# Side chains at the interface: a minibinder for the reductase component of p-hydroxyphenylacetate 3-hydroxylase

The target is the reductase component of p-hydroxyphenylacetate 3-hydroxylase from Cardiobacteriaceae.

Target sequence: MIDAHEFKAAMRLFASGITVLTWKGADTPVQGITVSAFSSLSLHPPLVLFCIDQDAYIYPELCEQKTLIINILAEGQTDLAYQFASGDRSQLEEHLSTANNAALPMLKNAQANLVVNIVNRLAQGDHDIFIAEIQESHIYPERGPLLYYNSRIFHKDAAH

Starting binder sequence: MLTDEEMYQLIEAAAELVEAAEDSPREQRRIIRERLQILEDNGASRKIIQYGYRVLLEATGYQL

The predicted pose of the binder on its target:
């Protein structure tokens, strides 16, 4: 069985997009977490999955949510990606919209906002797999992608 | 109150601690949260805070 160092070395080679999960916090207008462990799962029904560390600070709150937003980030949103990864919730009001059927907070200027219902959750190792069904989508394919590779965020035309 | 140079030094030192804690995502997150709070408490500019987010999260060496 490989160790943590070998596992991380292999996983850094798999390029991905970046998502931020958002929902209405108990005492804040938005709560959320940045997730790169996201995948499509099924077409019929339209399912996605994401993986959450059971030790994440927001894990207990996330487990209480039945409906949330998955925001697929666009270029220009690097700072939001890092902010939601760190747990900093300051100065977010200008980035939020509730213009969706669930009236949940979503991130403006993303490539997509997906309103999802959590339909299953399974614990596996140190993470939970959350399975979610997409109810409503807002897509902006003209916006450039935000990418994650080798533990770094960039967009396809960015200077390094 | 810390100077900008001292804040950058604090971030770089914290990155070494994050790298050394590679077997413990919980400890990595604790270090990152603590150091970012110290920067904010010392009035760090948005530029310095954003640098700190980037460097410390990259030092985890794993998925977001």

All structures and changes in binding described here are computed predictions, not measurements.

## Mutant 1

Q: What does T60A do in the binder's third helix?

A: It leaves predicted binding about the same. Alanine drops threonine's hydroxyl and generally suits a helix, but neither design has a reliable placement on the target, so there are no contacts to compare. The starting design remains the parent, the best design so far.

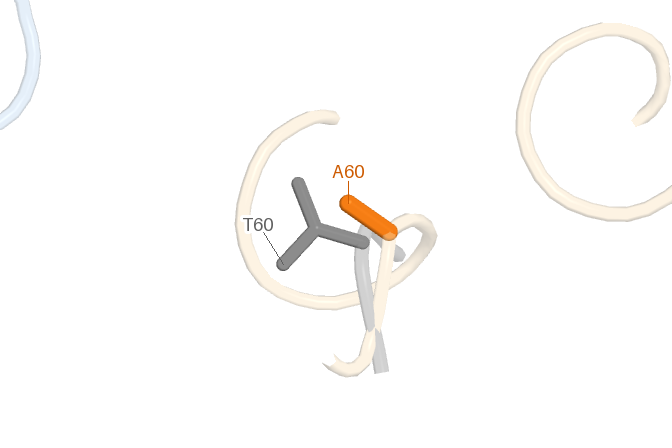
Close-up of T60A, with the old side chain gray and the new one orange; target residues, blue in other close-ups, are too distant to be drawn. Only one of the repeated predictions is pictured each time, with dashes for its possible hydrogen bonds; the description keeps to bonds found in a majority of the models.

## Mutant 2

Q: How does R29S, in the second helix, compare with the parent?

A: The mutant is neither a better nor a poorer predicted binder. A long, positive side chain gives way to a small, polar one, and the binder's position stays uncertain. Arg29 is kept.

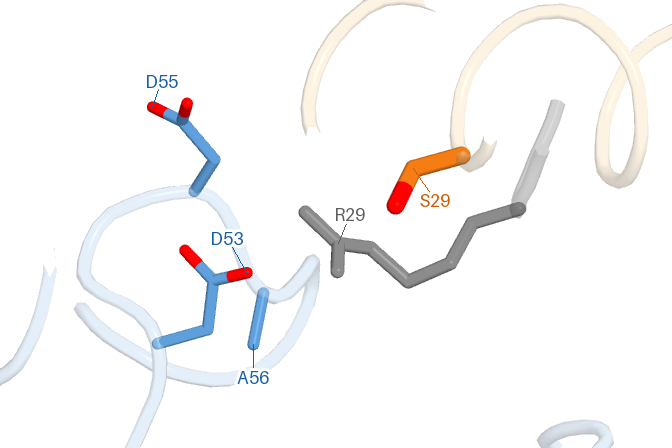
R29S with target Asp53, Asp55 and Ala56.

## Mutant 3

Q: What happens with L57N+L64R, in the third helix and at the end of the binder's tail?

A: The pair makes a poorer predicted binder and is dropped. Both leucines give way to more polar side chains, so lost hydrophobic surface may be the cost. Without a trustworthy complex for either design, that is conjecture, and neither substitution can be singled out.

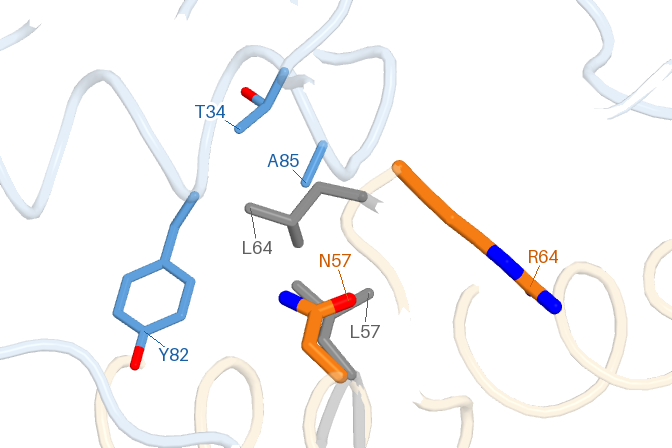
L57N+L64R with target Thr34, Tyr82 and Ala85, the old binder laid onto the new pose.

## Mutant 4

Q: Suppose the second helix and the tail change together, as R29H+Y62F. What follows?

A: A poorer predicted binder follows, and the parent stays. Histidine is shorter than arginine and usually neutral, while phenylalanine lacks tyrosine's hydroxyl. Neither design docks convincingly, so contacts cannot say which difference matters.

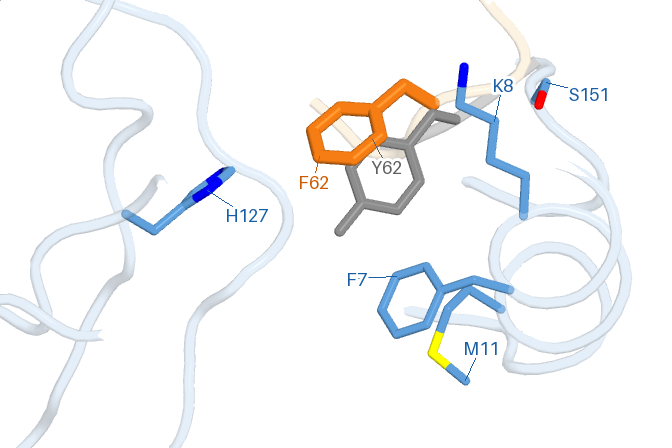
Y62F with target Phe7, Lys8, Met11, His127 and Ser151.

## Mutant 5

Q: Y53F removes a hydroxyl from the third helix. What is the effect?

A: This mutant is a poorer predicted binder, so the binder keeps Tyr53. The aromatic ring survives the substitution, but the binding geometry is unresolved on both sides of the comparison and the loss goes unexplained.

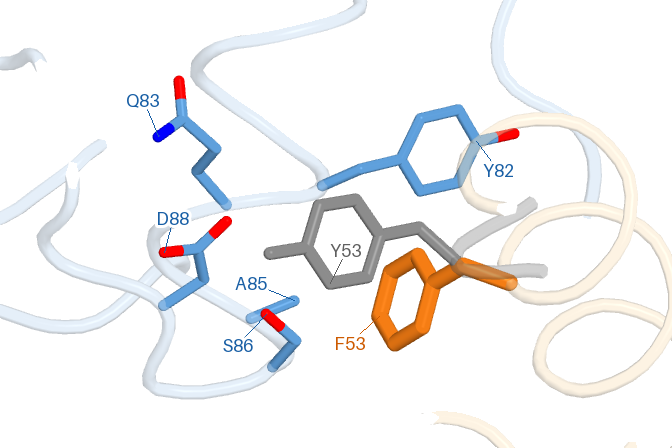
Y53F with target Tyr82, Gln83, Ala85, Ser86 and Asp88.

## Mutant 6

Q: And T60E, which puts a negative charge into the third helix?

A: As a predicted binder, it is on a par with the parent. The binder still finds no definite position, so no partner can be assigned to the new carboxylate. Thr60 stays.

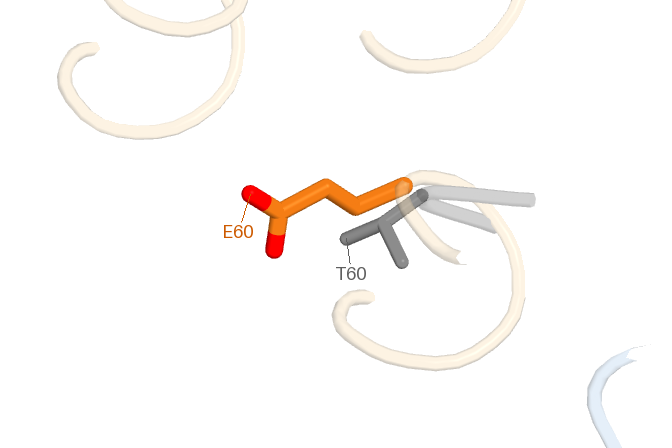
T60E, with no target residue near enough to be drawn.

## Mutant 7

Q: What comes of L57W, a large aromatic side chain in the third helix?

A: Predicted binding is essentially unchanged. The binder's Trp57 rests against target Ala85, a plausible meeting of ring and methyl group, whereas the parent has no dependable placement. Gaining an identifiable contact need not improve a design, and Leu57 is retained.

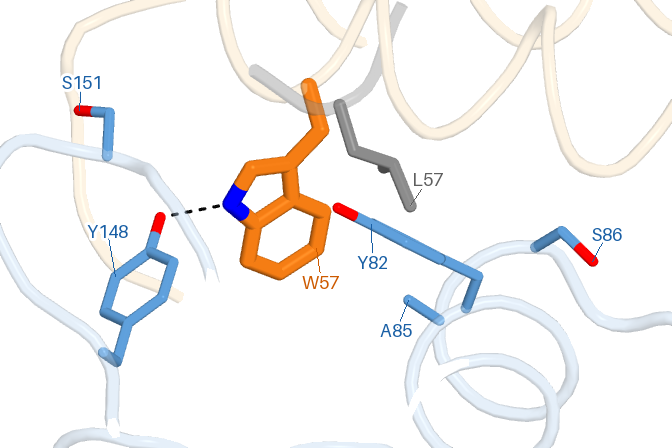
L57W with target Tyr82, Ala85, Ser86, Tyr148 and Ser151.

## Mutant 8

Q: How does R46K+Q63L fare, with one substitution in the third helix and one in the tail?

A: It is a better predicted binder and becomes the parent. The previously uncertain binder now takes a defined position. Its Lys46 only grazes target Asp79, while the backbone of its Leu63 hydrogen-bonds to target Tyr148.

Glutamine has the same backbone atoms, so leucine's contribution would be indirect: perhaps a nonpolar side chain settles beside the target's aromatic ring and holds the tail in place. Because the substitutions arrive together, the gain belongs to the pair.

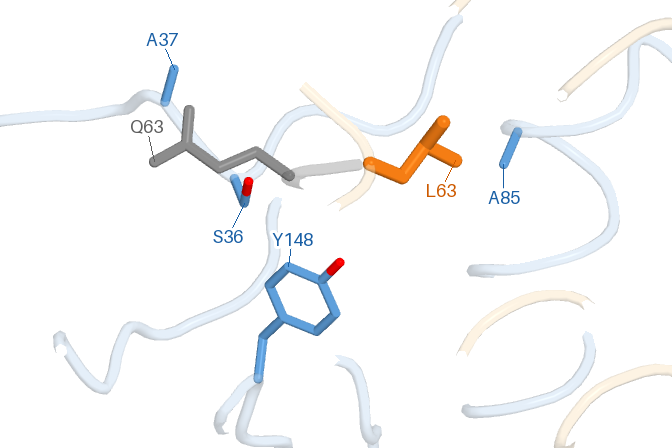
Q63L with target Ser36, Ala37, Ala85 and Tyr148.

## Mutant 9

Q: What if L63I moves the branch point of that tail side chain?

A: The result is a comparable predicted binder. Ile63 preserves the backbone hydrogen bond to target Tyr148 and adds one to target Ser36, with no net benefit. Either aliphatic shape seems acceptable here, and the parent keeps Leu63.

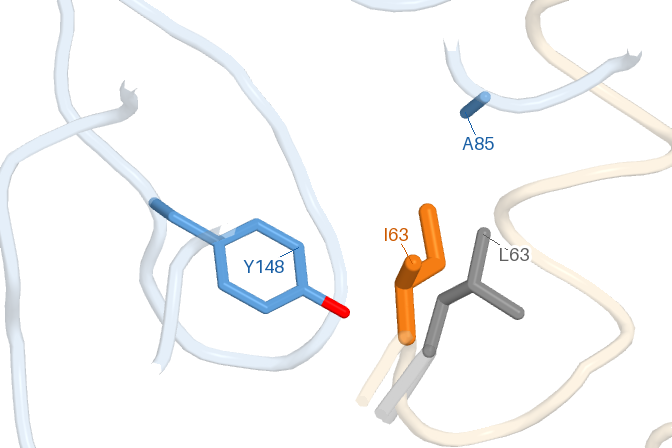
L63I with target Ala85 and Tyr148.

## Mutant 10

Q: R29A+E58D shortens side chains in the second and third helices. Where does that leave the design?

A: It is a poorer predicted binder, and the pair is discarded. In the parent, Arg29 brushes target Asp53 and Glu58 lies against target Arg152, each near an opposite charge. The mutant loses its defined position. Alanine removes a charge and aspartate shortens the reach of another, so either or both could be responsible.

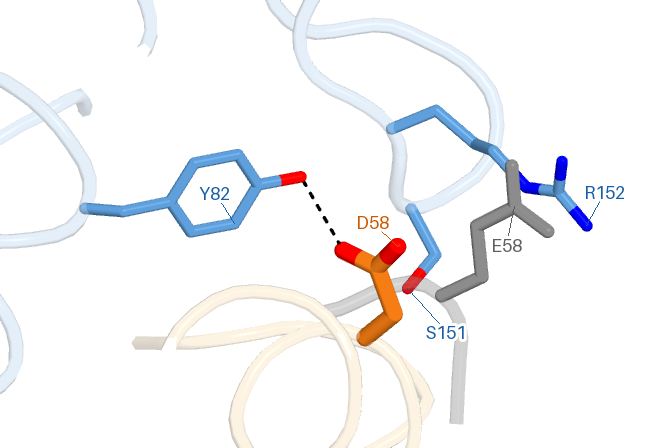
E58D with target Tyr82, Ser151 and Arg152.

## Mutant 11

Q: What does Y53I do, trading a ring in the third helix for a branched aliphatic group?

A: Mutant and parent are similar predicted binders. The binder's Tyr53 leans on target Tyr82; Ile63 does too, and also meets target Ser86. Nearby, binder Glu58 gains a hydrogen bond to target Tyr82. The ring at position 53 appears dispensable, but the parent stands.

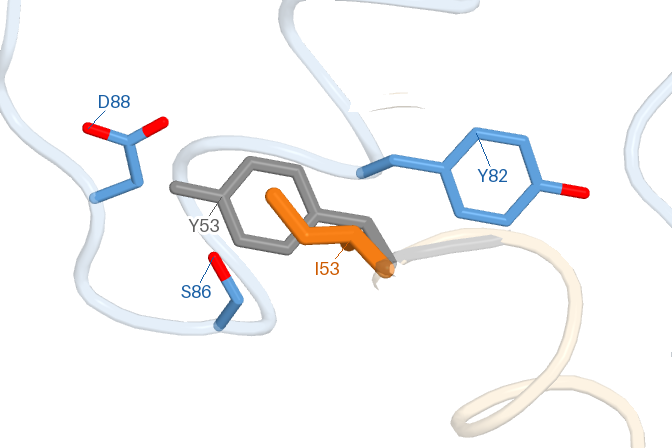
Y53I with target Tyr82, Ser86 and Asp88, the old binder laid onto the new pose.

## Mutant 12

Q: What about R26K+K46Y, in the second and third helices?

A: Predicted binding holds steady. Lys26 sits against target Asp55 as Arg26 does, keeping a positive charge beside the acid. Tyr46 turns lysine's glancing contact with target Asp79 into packing and a hydrogen bond. The closer contact brings the pair no overall advantage, and neither substitution is carried forward.

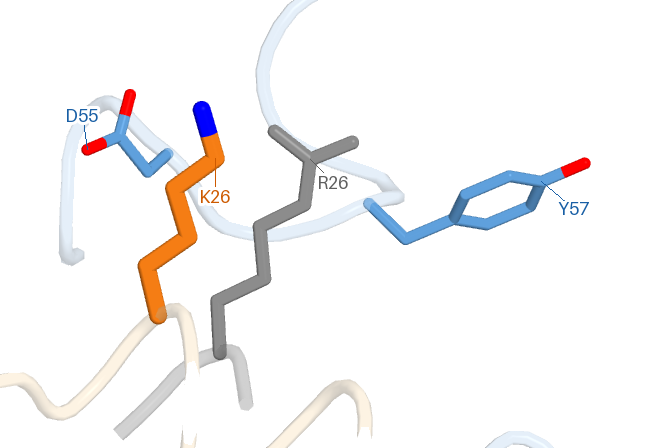
R26K with target Asp55 and Tyr57.

## Mutant 13

Q: How does the binder respond to D23V, in the loop before its second helix?

A: It becomes a far poorer predicted binder. Asp23 makes only a faint contact with target Ala4, yet with valine the binder can no longer be placed reliably. That contact does not explain so large a loss. Aspartate often stabilizes turns and the starts of helices, so valine may disturb the binder's own shape. Asp23 stays.

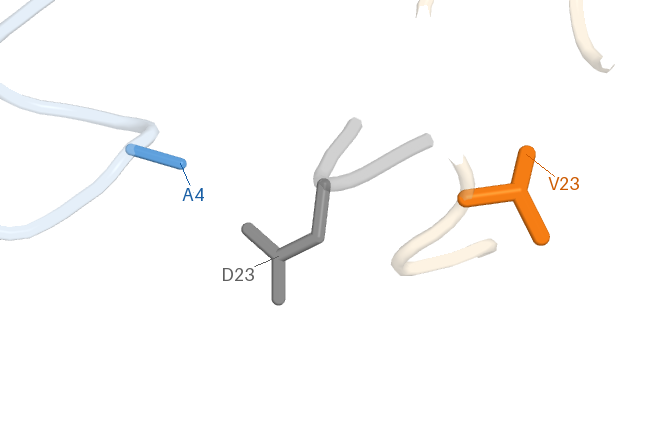
D23V with target Ala4, the mutant laid onto the parent's pose.

## Mutant 14

Q: L63R brings a positive charge to the tail. What is the outcome?

A: The mutant is a poorer predicted binder and is set aside. The parent's Leu63 has its backbone bonded to target Tyr148, while with Arg63 the whole placement becomes uncertain. Since isoleucine is tolerated, a reasonable inference is that this spot prefers a medium-sized nonpolar side chain to a long, charged one.

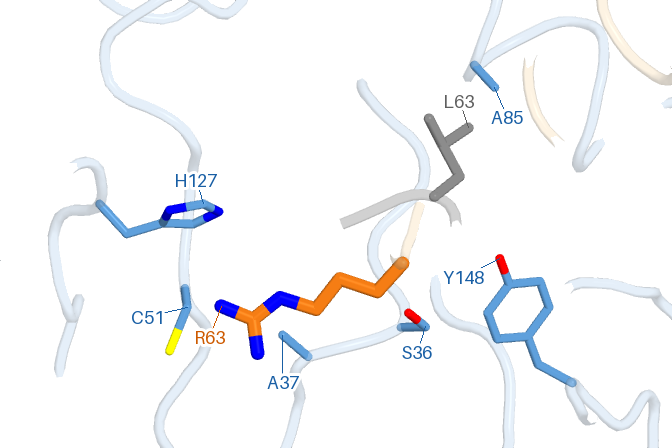
L63R with target Ser36, Ala37, Cys51, Ala85, His127 and Tyr148.

## Mutant 15

Q: What happens when L57W+L64H puts rings into the third helix and the tip of the tail?

A: The pair gives an equivalent predicted binder. Leu57 touches target Ile153, and Trp57 extends that contact to target Thr34, Ala81, Tyr82 and Ala85. His64 keeps leucine's packing against target His127 and adds a hydrogen bond, while binder Arg29 gains one to the backbone of target Asp55. The cost of accommodating the rings may offset these additions, though the contacts do not show it. The parent is unchanged.

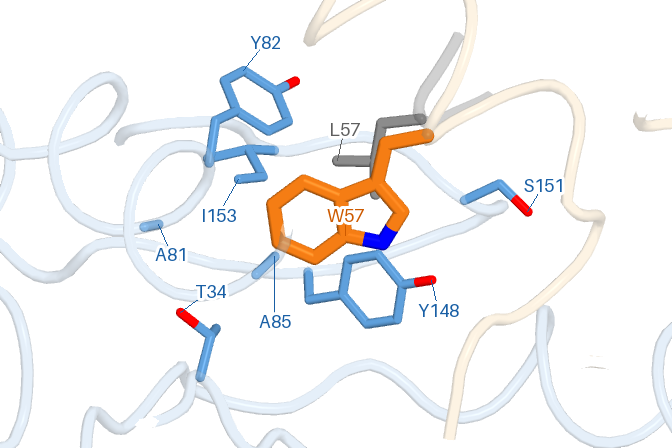
L57W with target Thr34, Ala81, Tyr82, Ala85, Tyr148, Ser151 and Ile153.

## Mutant 16

Q: I32F+Y62M adds a ring to the second helix and takes one from the tail. How does it compare?

A: This is a much poorer predicted binder, and it is dropped. The parent's Tyr62 nestles among target Lys8, Met11, Arg12 and Tyr148, with its backbone hydrogen-bonded to target Ser151; its Ile32 has no consistent target partner. The mutant has no dependable bound position.

Flexible methionine may be a weak replacement for a flat ring among those side chains. However, phenylalanine at position 32 could also crowd the binder's helices, and the two effects cannot be separated.

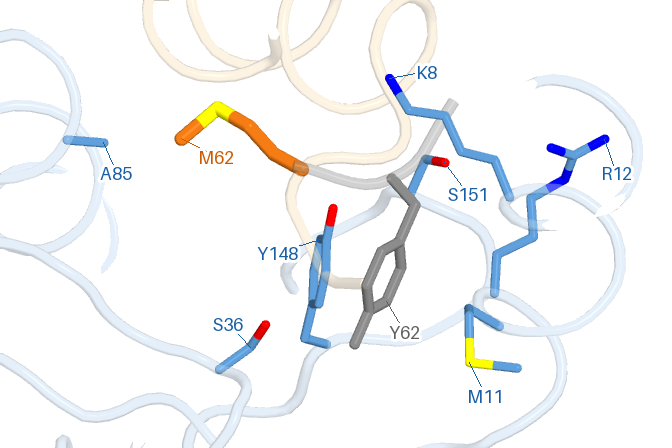
Y62M with target Lys8, Met11, Arg12, Ser36, Ala85, Tyr148 and Ser151, the mutant laid onto the parent's pose.

## Mutant 17

Q: What does a small amide do in the third helix, as Y53N?

A: It makes a far better predicted binder, which becomes the parent. Asn53 retains tyrosine's contact with target Tyr82, adds packing against target Ser86, and hydrogen-bonds to target Ser86 and Asp88. Elsewhere, binder Arg29, Arg33 and Leu57 gain contacts with target Ala56, Tyr57 and Ser86, respectively.

A short amide can donate and accept hydrogen bonds close to the helix, and may let the binder sit more snugly. Isoleucine also reaches target Ser86 without improving the prediction, and phenylalanine is unfavorable in the starting design. Compact size and polarity together therefore seem to matter.

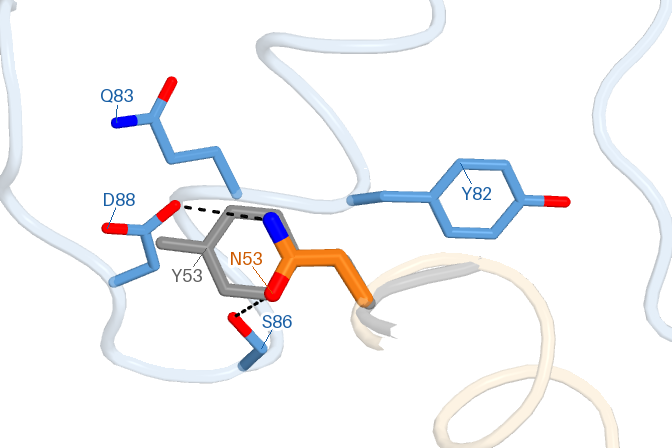
Y53N with target Tyr82, Gln83, Ser86 and Asp88, the old binder laid onto the new pose.

## Mutant 18

Q: One turn farther along that helix, what is the effect of L57I?

A: The mutant is a better predicted binder, and the substitution is kept. Ile57 lies against target Tyr82, Ala85 and Ser86, just as Leu57 does, and binder Ile32 now meets target Ser86. With the same partners at position 57, the contacts explain little. Branching nearer the backbone may subtly improve the fit and let the second helix approach.

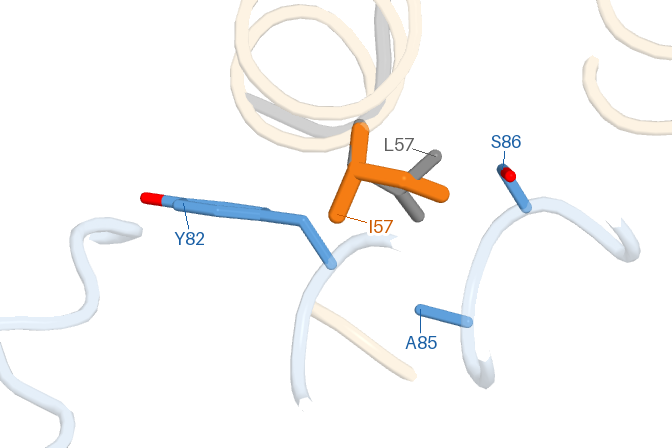
L57I with target Tyr82, Ala85 and Ser86.

## What the target wants from a binder

The best design overall carries R46K+Y53N+L57I+Q63L and is a far better predicted binder than the start, with a confidently modelled interface.

Final binder sequence: MLTDEEMYQLIEAAAELVEAAEDSPREQRRIIRERLQILEDNGASKKIIQYGNRVLIEATGYLL

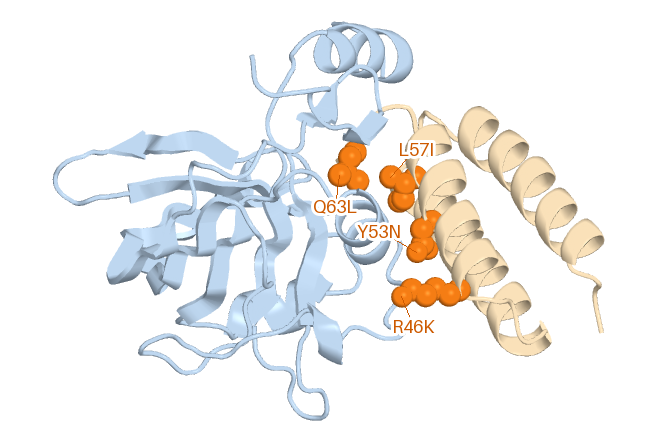
The whole final complex, with the target pale blue, the binder pale orange and the side chains that differ from the start as orange spheres.

The predictions favor a third helix fitted closely to target Tyr82, Ala85, Ser86 and Asp88. The clearest evidence is for a small hydrogen-bonding side chain, asparagine, at binder position 53, and a compact hydrophobic one, isoleucine, at 57. Binder Glu58 adds a hydrogen bond to target Tyr82 and rests against target Arg152.

In the tail, they favor leucine or isoleucine at 63, where the backbone bonds to target Tyr148. Keeping binder Tyr62 among target Lys8, Met11, Arg12 and Tyr148 also looks prudent, although it is only ever replaced alongside another substitution. Backbone hydrogen bonds from binder Thr60 and Gly61 to target Lys8 and Arg12 line this stretch.

Complementary charges surround these contacts in the final model: binder Arg26, Arg29 and Lys46 form salt bridges with target Asp55, Asp53 and Glu94, respectively, though their individual worth is not established.

The predictions disfavor valine in place of the binder's loop residue Asp23, arginine at 63 and, in the starting design, phenylalanine at 53. They also disfavor I32F+Y62M, R29A+E58D, R29H+Y62F and L57N+L64R as pairs. Mutants with tryptophan at 57 or tyrosine at 46 touch more of the target without a predicted gain, so this surface appears to reward matched size and polarity more than added bulk.